The target was a PAS domain-containing protein from Alphaproteobacteria.

Target sequence: MTVPLSDNCRWNAVIGADTALTNKQAGRILAYWNDLRGDRMAPPRSEVDPLDLFDFLPHLAMIKTADRGGDFQFSLIGTGLSKIYGLVTRQMVSQVDCWEPTREALEEGLRLCAAAKAPVHGEWGRMKTLKNVDVDIEVVLLPISEDGAEVSRILGFHIMEI

Starting binder, a nanobody numbered sequentially along its chain: QVQLQESGGGLVQAGGSLRLSCTTSGLTFRYYGTSWFRQAPGEEREFVGAIRGGSGKTDYADSVKGRFTISRDNAKNTFYLQMNSLKTEDTAVYYCAADRLGGSRDPSLYDYWGQGTQVTVSS

Computed backbone of the complex, before any changes:
Amino acid sequence: MTVPLSDNCRWNAVIGADTALTNKQAGRILAYWNDLRGDRMAPPRSEVDPLDLFDFLPHLAMIKTADRGGDFQFSLIGTGLSKIYGLVTRQMVSQVDCWEPTREALEEGLRLCAAAKAPVHGEWGRMKTLKNVDVDIEVVLLPISEDGAEVSRILGFHIMEI
Amino acid sequence: QVQLQESGGGLVQAGGSLRLSCTTSGLTFRYYGTSWFRQAPGEEREFVGAIRGGSGKTDYADSVKGRFTISRDNAKNTFYLQMNSLKTEDTAVYYCAADRLGGSRDPSLYDYWGQGTQVTVSS
Repeated sequence: MTVPLSDNCRWNAVIGADTALTNKQAGRILAYWNDLRGDRMAPPRSEVDPLDLFDFLPHLAMIKTADRGGDFQFSLIGTGLSKIYGLVTRQMVSQVDCWEPTREALEEGLRLCAAAKAPVHGEWGRMKTLKNVDVDIEVVLLPISEDGAEVSRILGFHIMEI
Repeated sequence: QVQLQESGGGLVQAGGSLRLSCTTSGLTFRYYGTSWFRQAPGEEREFVGAIRGGSGKTDYADSVKGRFTISRDNAKNTFYLQMNSLKTEDTAVYYCAADRLGGSRDPSLYDYWGQGTQVTVSS
């Protein structure tokens, strides 16, 4: 399912068999998540080891589901992502003071991931950093589940090109 | 420039043991993982086992579980594949591979490969 944001260069979609990720590192993060989960809907948070992801940490965020999937809360944010969202640890995503189309793209992707209980790929062209610098963002949003039924967190991987 | 070099291959009788080494150099990322794959003539490259760079978690193909063990020596930048209770069907060229995450069963995800070392298990 593809949900356009503002034009053809901004979208989120559930990852399927025909999905083509443009960045090889995004593909590696998706493969890592698939290896962890095996046949389950998603792995639990305890199986995600930050040392295995060390070289990717600046591009990663961990986001808790809140309000039964109606909102989300940053629990961890990589240093590279603060250019986009700011210093937002523990902030609700709906309340983040960043460029509104970027916040909306993230909210849309997170809601899609939680509702579909599946990985989401997004390409968010012509976004802006907090310093008003143009950036293109590729994102992969990966569900995390403690009970195997509901998405409790989402691991977000962001690649930014200026 | 990145180099992976396998060594330790050879001829061994069924039931025997052999240890392969993969020495790495030129890798610029801090926590890399490695995997071993093998390829018999006329067959596709088959996953053997992997070790993740950070956690050290291992994964093995069902055909080798309990017989093969992957380990590493970070001081020597070397990964080992200990192969015990060898069978004739273990005959293949063995390759080591590395990437930033490691641990994947999918060979297309690895940027760096060794040249391979032949293991022949005689009956």

All structures of target and binder were modelled, and the binding outcomes are predictions drawn from them, not measurements.

## Mutant 1: positions 54, 101 and 104

The binder substitutions Gly54→Val, Leu101→Phe and Ser104→Ile were together computed to be strongly unfavorable. Originally, the backbone of Gly54 in CDR2 hydrogen-bonded to target Asp52. In CDR3, Leu101 lay against target Arg28, Ile29, Tyr32 and Phe56, while Ser104 grazed target Asp35. The mutant had no reliable bound arrangement, so no single substitution could be blamed, and the starting sequence remained the working design.

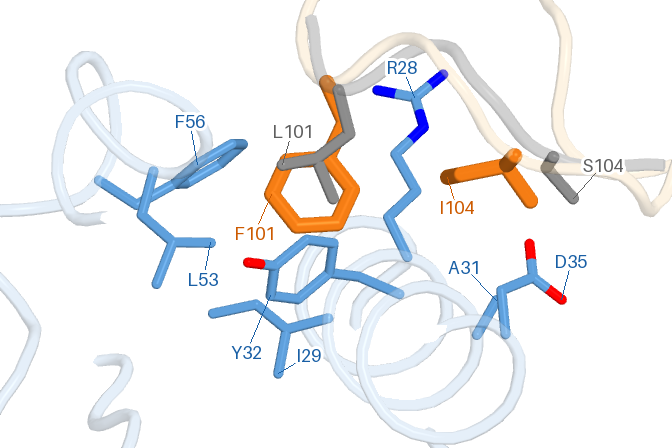
Leu101→Phe and Ser104→Ile, with old side chains in gray, new ones in orange, and target residues including Arg28, Tyr32, Asp35 and Phe56 in blue. These views use one predicted model apiece and draw its polar contacts as dashes; the text goes by what most predictions agree on, which may be fewer bonds.

## Mutant 2: position 104

Alone, Ser104→Ile was computed to be favorable, and it entered the working design. Where serine had only brushed target Asp35, isoleucine also lightly met target Arg28 and Ala31, and binder Arg105 settled against that aspartate. The larger nonpolar side chain probably covered this helical surface better.

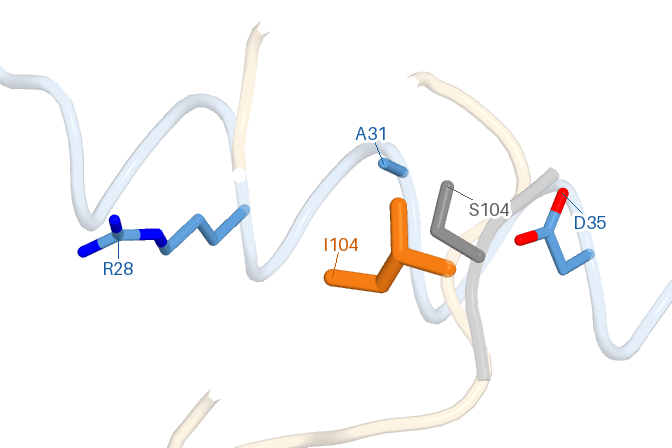
Ser104→Ile beside target Arg28, Ala31 and Asp35.

## Mutant 3: position 31

Tyr31→His, in CDR1, was computed to be about neutral and was not retained. Histidine stayed against target Phe54 but exchanged contact with target Leu51 for a hydrogen bond to target Asp55. Among other shifts, binder Lys57 gained a salt bridge to target Asp49, while binder Gly54 lost its backbone hydrogen bond. Gains and losses apparently cancelled.

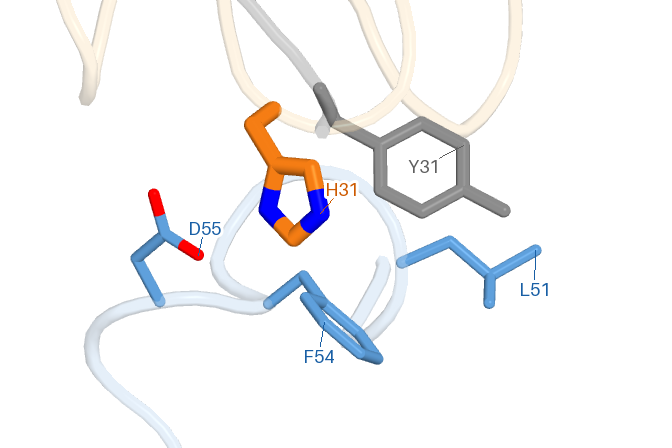
Tyr31→His with target Leu51, Phe54 and Asp55.

## Mutant 4: position 54

Gly54→Glu was computed to be highly unfavorable, leaving the working design unchanged. Glycine had bonded through its backbone to target Asp52, whereas the mutant could not be placed with confidence. This turn may need glycine's small size or backbone freedom, which would also fit the valine in mutant 1. Repulsion from target Asp49 and Asp52 may have added to the cost.

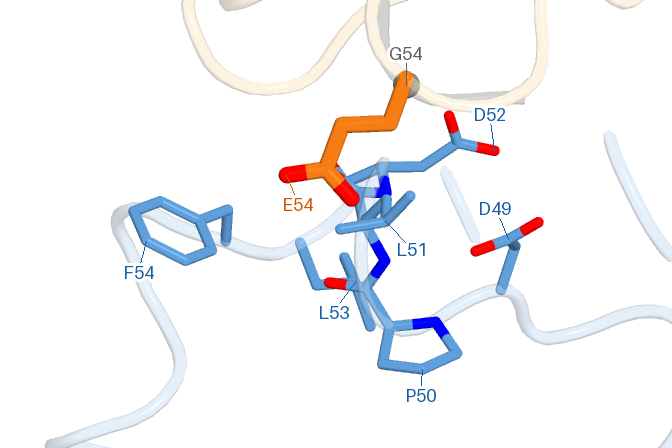
Gly54→Glu, overlaid on the earlier design's pose, with target residues Asp49 through Phe54.

## Mutant 5: positions 54, 101 and 104

Combining Gly54→Val, Leu101→Lys and Ile104→Phe was computed to be very unfavorable, and the set was discarded. No dependable complex emerged. Leu101 had nestled among target Arg28, Ile29, Tyr32, Leu53 and Phe56, a largely nonpolar setting likely to suit lysine poorly, but losing binder Gly54 might alone have explained the result.

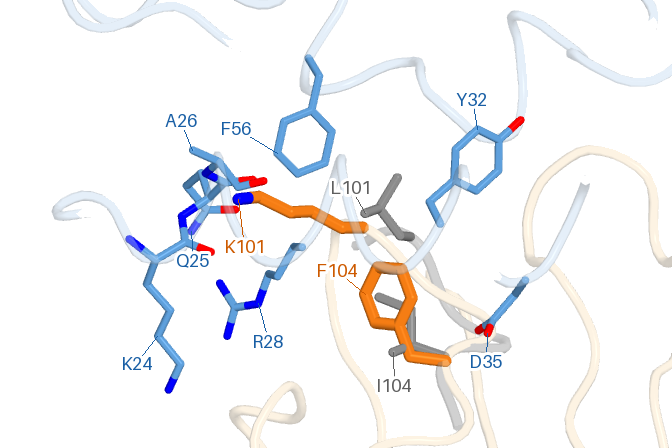
Leu101→Lys and Ile104→Phe, overlaid on the earlier design's pose, near target Arg28, Tyr32, Asp35 and Phe56.

## Mutant 6: position 52

The CDR2 substitution Arg52→Leu was computed to be unfavorable and was dropped. Arginine had rested against target Tyr32 and Asp52, and leucine kept only the latter contact. The substitution also removed a positive charge near target Asp35 and Asp52, plausibly making the loop a poorer match for this acidic surface.

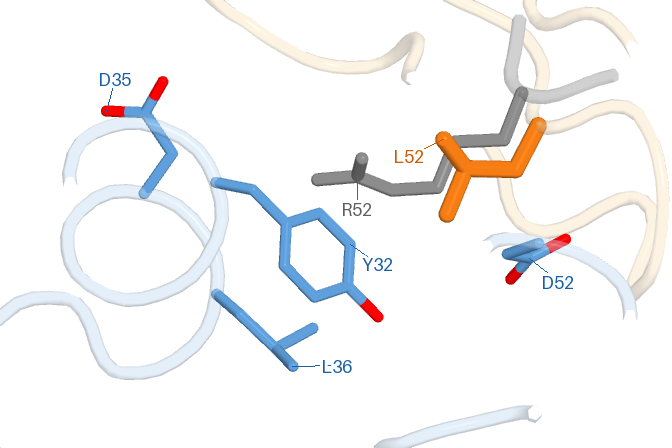
Arg52→Leu among target Tyr32, Asp35, Leu36 and Asp52.

## Mutant 7: position 99

Asp99→Glu, in CDR3, was computed to be strongly favorable and joined Ile104 in the working design. Glutamate preserved the salt bridge to target Arg28 and also packed against that residue. Nearby, binder Ile104 closed onto target Ala31, and binder Leu109 onto target Gly27. The extra methylene group seemingly let the ion pair persist while the loop seated more closely.

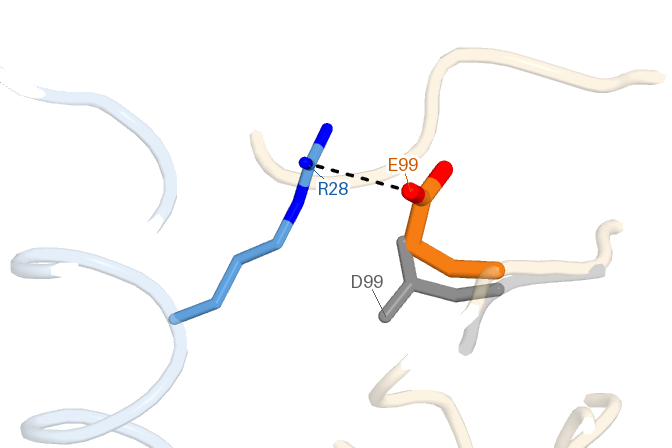
Asp99→Glu next to target Arg28.

## Mutant 8: positions 29, 52 and 105

A mutant carrying Phe29→Asp, Arg52→Gln and Arg105→Gln was computed to be highly unfavorable and was set aside. Position 29 lost its faint contact with target Asp55, and Gln52 kept target Asp52 but not Tyr32. Gln105 preserved both the packing and the backbone hydrogen bond with target Asp35. Binder Ile104 and Leu109 also drew away from target Tyr32 and Gly27, respectively. Each substitution made the binder more negative opposite acidic residues, a possible shared cause, though their effects could not be separated.

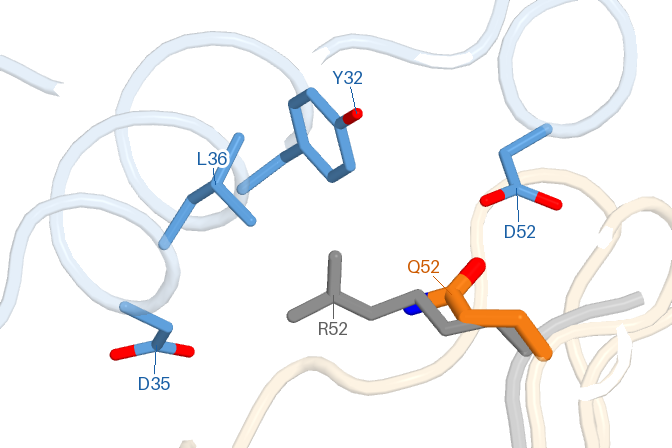
Arg52→Gln with target Tyr32, Asp35, Leu36 and Asp52.

## Mutant 9: position 53

For Gly53→Ser, in CDR2, the computed effect was unfavorable, so glycine stayed. Serine added only a glancing contact with target Leu51 to the existing one with target Asp52. Meanwhile, binder Tyr31 came away from target Leu51 and Phe54, and binder Leu109 from target Gly27. Even a small side chain here may have disturbed how the neighboring loops sat.

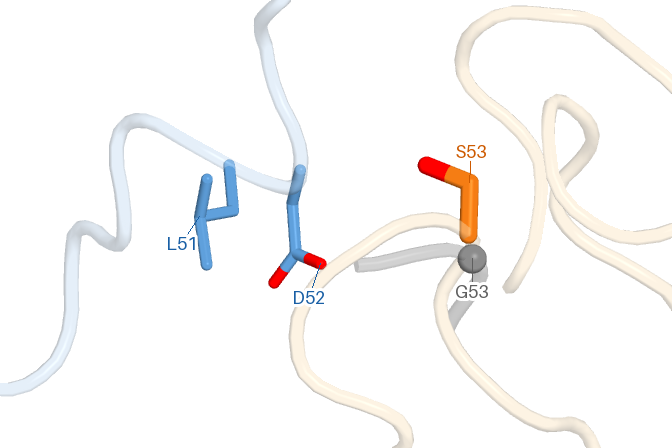
Gly53→Ser beside target Leu51 and Asp52.

## Mutant 10: position 100

Arg100→Lys, in CDR3, was computed to make little difference, and the working design kept arginine. That residue had lain against target Asp55 and Phe56 and formed a salt bridge with the aspartate. Lysine retained only the packing against Asp55. The contacts did not explain why these losses cost so little.

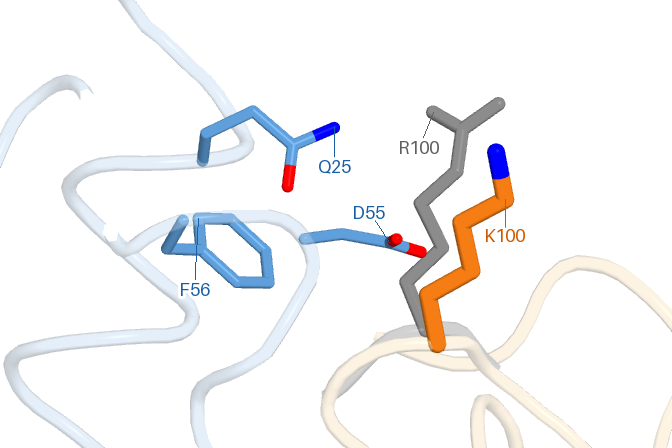
Arg100→Lys near target Gln25, Asp55 and Phe56.

## Mutant 11: positions 31, 100 and 109

Together, Tyr31→Ser, Arg100→Lys and Leu109→Ile were computed to be favorable, and all three were carried forward. Ser31 traded the tyrosine's packing against target Leu51 and Phe54 for a hydrogen bond to target Asp55. Lys100 this time reproduced the arginine's contacts, while Ile109 kept the packing and backbone hydrogen bond with target Arg28 but left target Gly27.

Elsewhere, binder Arg52 gained salt bridges to target Asp35 and Asp52. The new polar interactions may have outweighed some lost packing by binder Ile104 and Arg105, and the approach of binder Asp59 to the like-charged target Asp35. No one substitution could be credited.

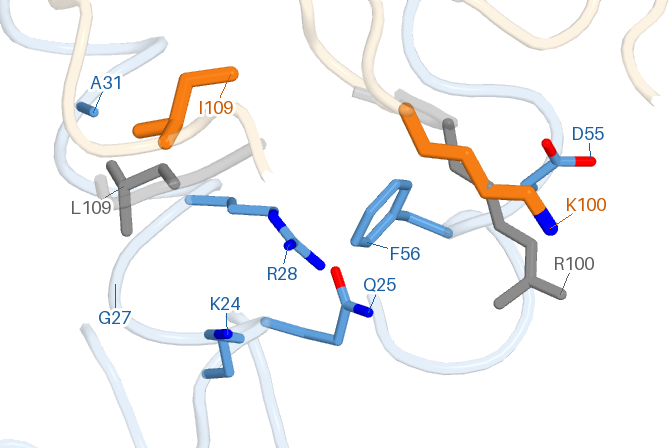
Arg100→Lys and Leu109→Ile with target residues including Gly27, Arg28, Asp55 and Phe56.

## Mutant 12: positions 31, 52 and 111

The set Ser31→Asn, Arg52→Phe and Asp111→Ala was computed to be strongly unfavorable and was not adopted. Ser31 had hydrogen-bonded to target Asp55, Arg52 had paired with target Asp35 and Asp52, and Asp111 in CDR3 with target Lys24 and Arg28. The mutant's position on the target was uncertain, perhaps because salt bridges were removed from two loops at once.

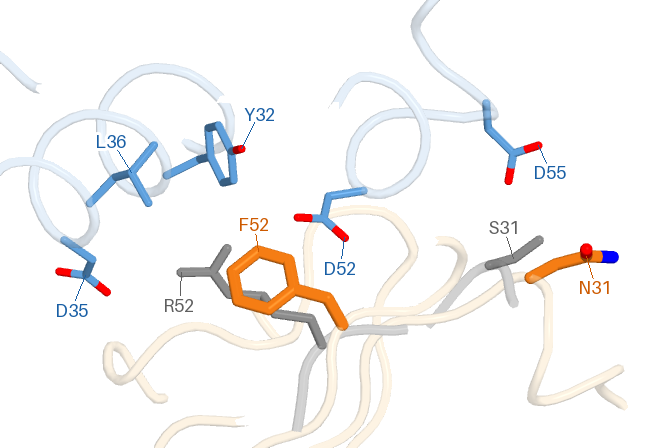
Arg52→Phe and Ser31→Asn near target Tyr32, Asp35, Asp52 and Asp55.

## Mutant 13: positions 53, 54 and 101

With Gly53→Tyr, Gly54→Phe and Leu101→Asp, the computed outcome was very unfavorable, and the working design stood. No trustworthy binding geometry was found. Bulky rings replaced the glycines beside target Asp52, and a carboxylate replaced the leucine facing the nonpolar patch around target Ile29 and Phe56. Crowding, the cost of burying a charge, or both could have been responsible.

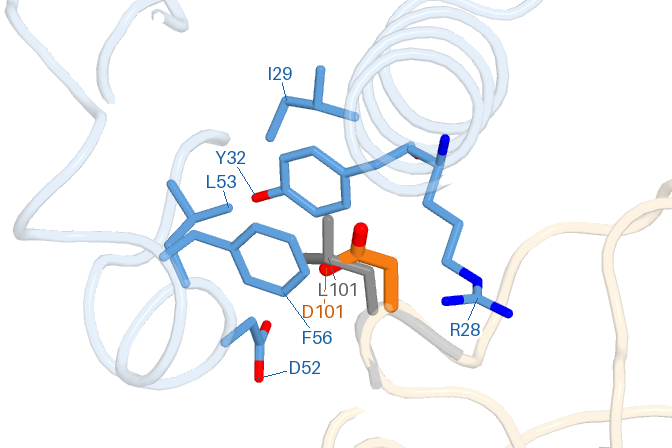
Leu101→Asp, overlaid on the earlier design's pose, among target Arg28, Ile29, Tyr32, Asp52, Leu53 and Phe56.

## Mutant 14: position 52

Arg52→Tyr was computed to be unfavorable and was not kept. The ring lay against target Tyr32 and Asp52, but the salt bridges to target Asp35 and Asp52 disappeared. Binder Ile104 and Arg105 regained some packing, while binder Lys100 lost touch with target Phe56. Taken with the leucine mutant, this suggested that positive charge mattered more here than contact with target Tyr32.

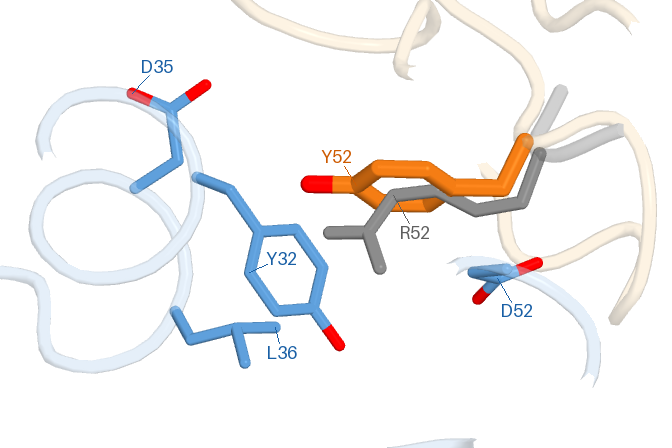
Arg52→Tyr among target Tyr32, Asp35, Leu36 and Asp52.

## Mutant 15: position 55

In CDR2, Ser55→Ala was computed to be unfavorable, so serine remained. It had rested against target Asp49 and hydrogen-bonded to target Asp52 through both backbone and side chain. Alanine merely skimmed target Asp49 and Leu51, and binder Lys100 lost its salt bridge to target Asp55. New packing by binder Leu101 and Ile104 apparently could not replace the anchoring provided by the hydroxyl.

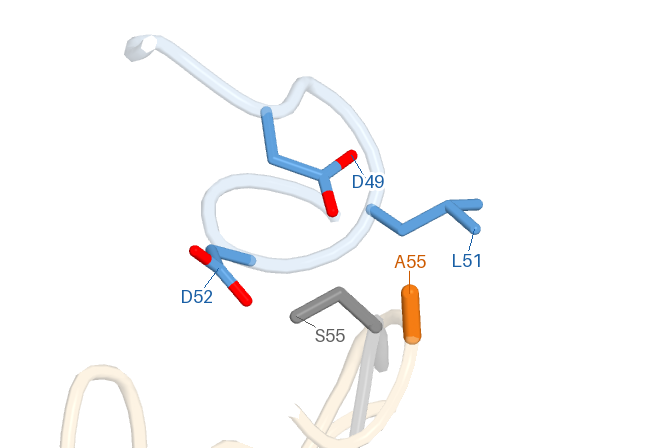
Ser55→Ala beside target Asp49, Leu51 and Asp52.

## What the target asked of a binder

The best design overall was mutant 11, carrying Tyr31→Ser, Asp99→Glu, Arg100→Lys, Ser104→Ile and Leu109→Ile. It was computed to be far more favorable than the start, and its interface was modelled with confidence.

Final sequence: QVQLQESGGGLVQAGGSLRLSCTTSGLTFRSYGTSWFRQAPGEEREFVGAIRGGSGKTDYADSVKGRFTISRDNAKNTFYLQMNSLKTEDTAVYYCAAEKLGGIRDPSIYDYWGQGTQVTVSS

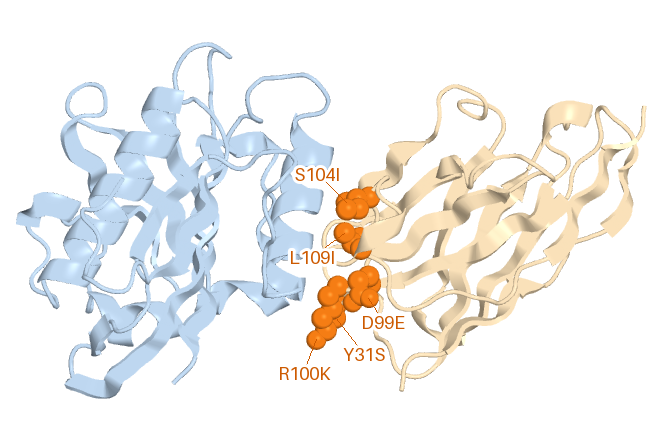
The whole final complex, with the target in pale blue, the binder in pale orange, and side chains that differ from the start as orange spheres.

The predictions favored a binder that matched the target's charges around a nonpolar center. At that center, binder Leu101 met target Ile29, Tyr32, Leu53 and Phe56. Every mutant replacing it fared badly, although each also lacked Gly54. Toward target Lys24 and Arg28, the favored design presented acidic side chains, Glu99 and Asp111, with glutamate much preferred to aspartate at 99. Isoleucine was preferred to serine at binder position 104, over target Ala31.

Toward the target's acidic residues, the predictions favored positive charges and hydrogen-bond donors: binder Arg52 between target Asp35 and Asp52, binder Ser55 and the Gly54 backbone on target Asp52, and lysine or arginine at binder position 100 beside target Asp55. Binder position 31 was more permissive, accommodating tyrosine, histidine or, alongside other substitutions, serine. The changes to avoid in the binder, on these predictions, were adding side chains at Gly53 or Gly54, neutralizing Arg52, and removing the hydroxyl of Ser55.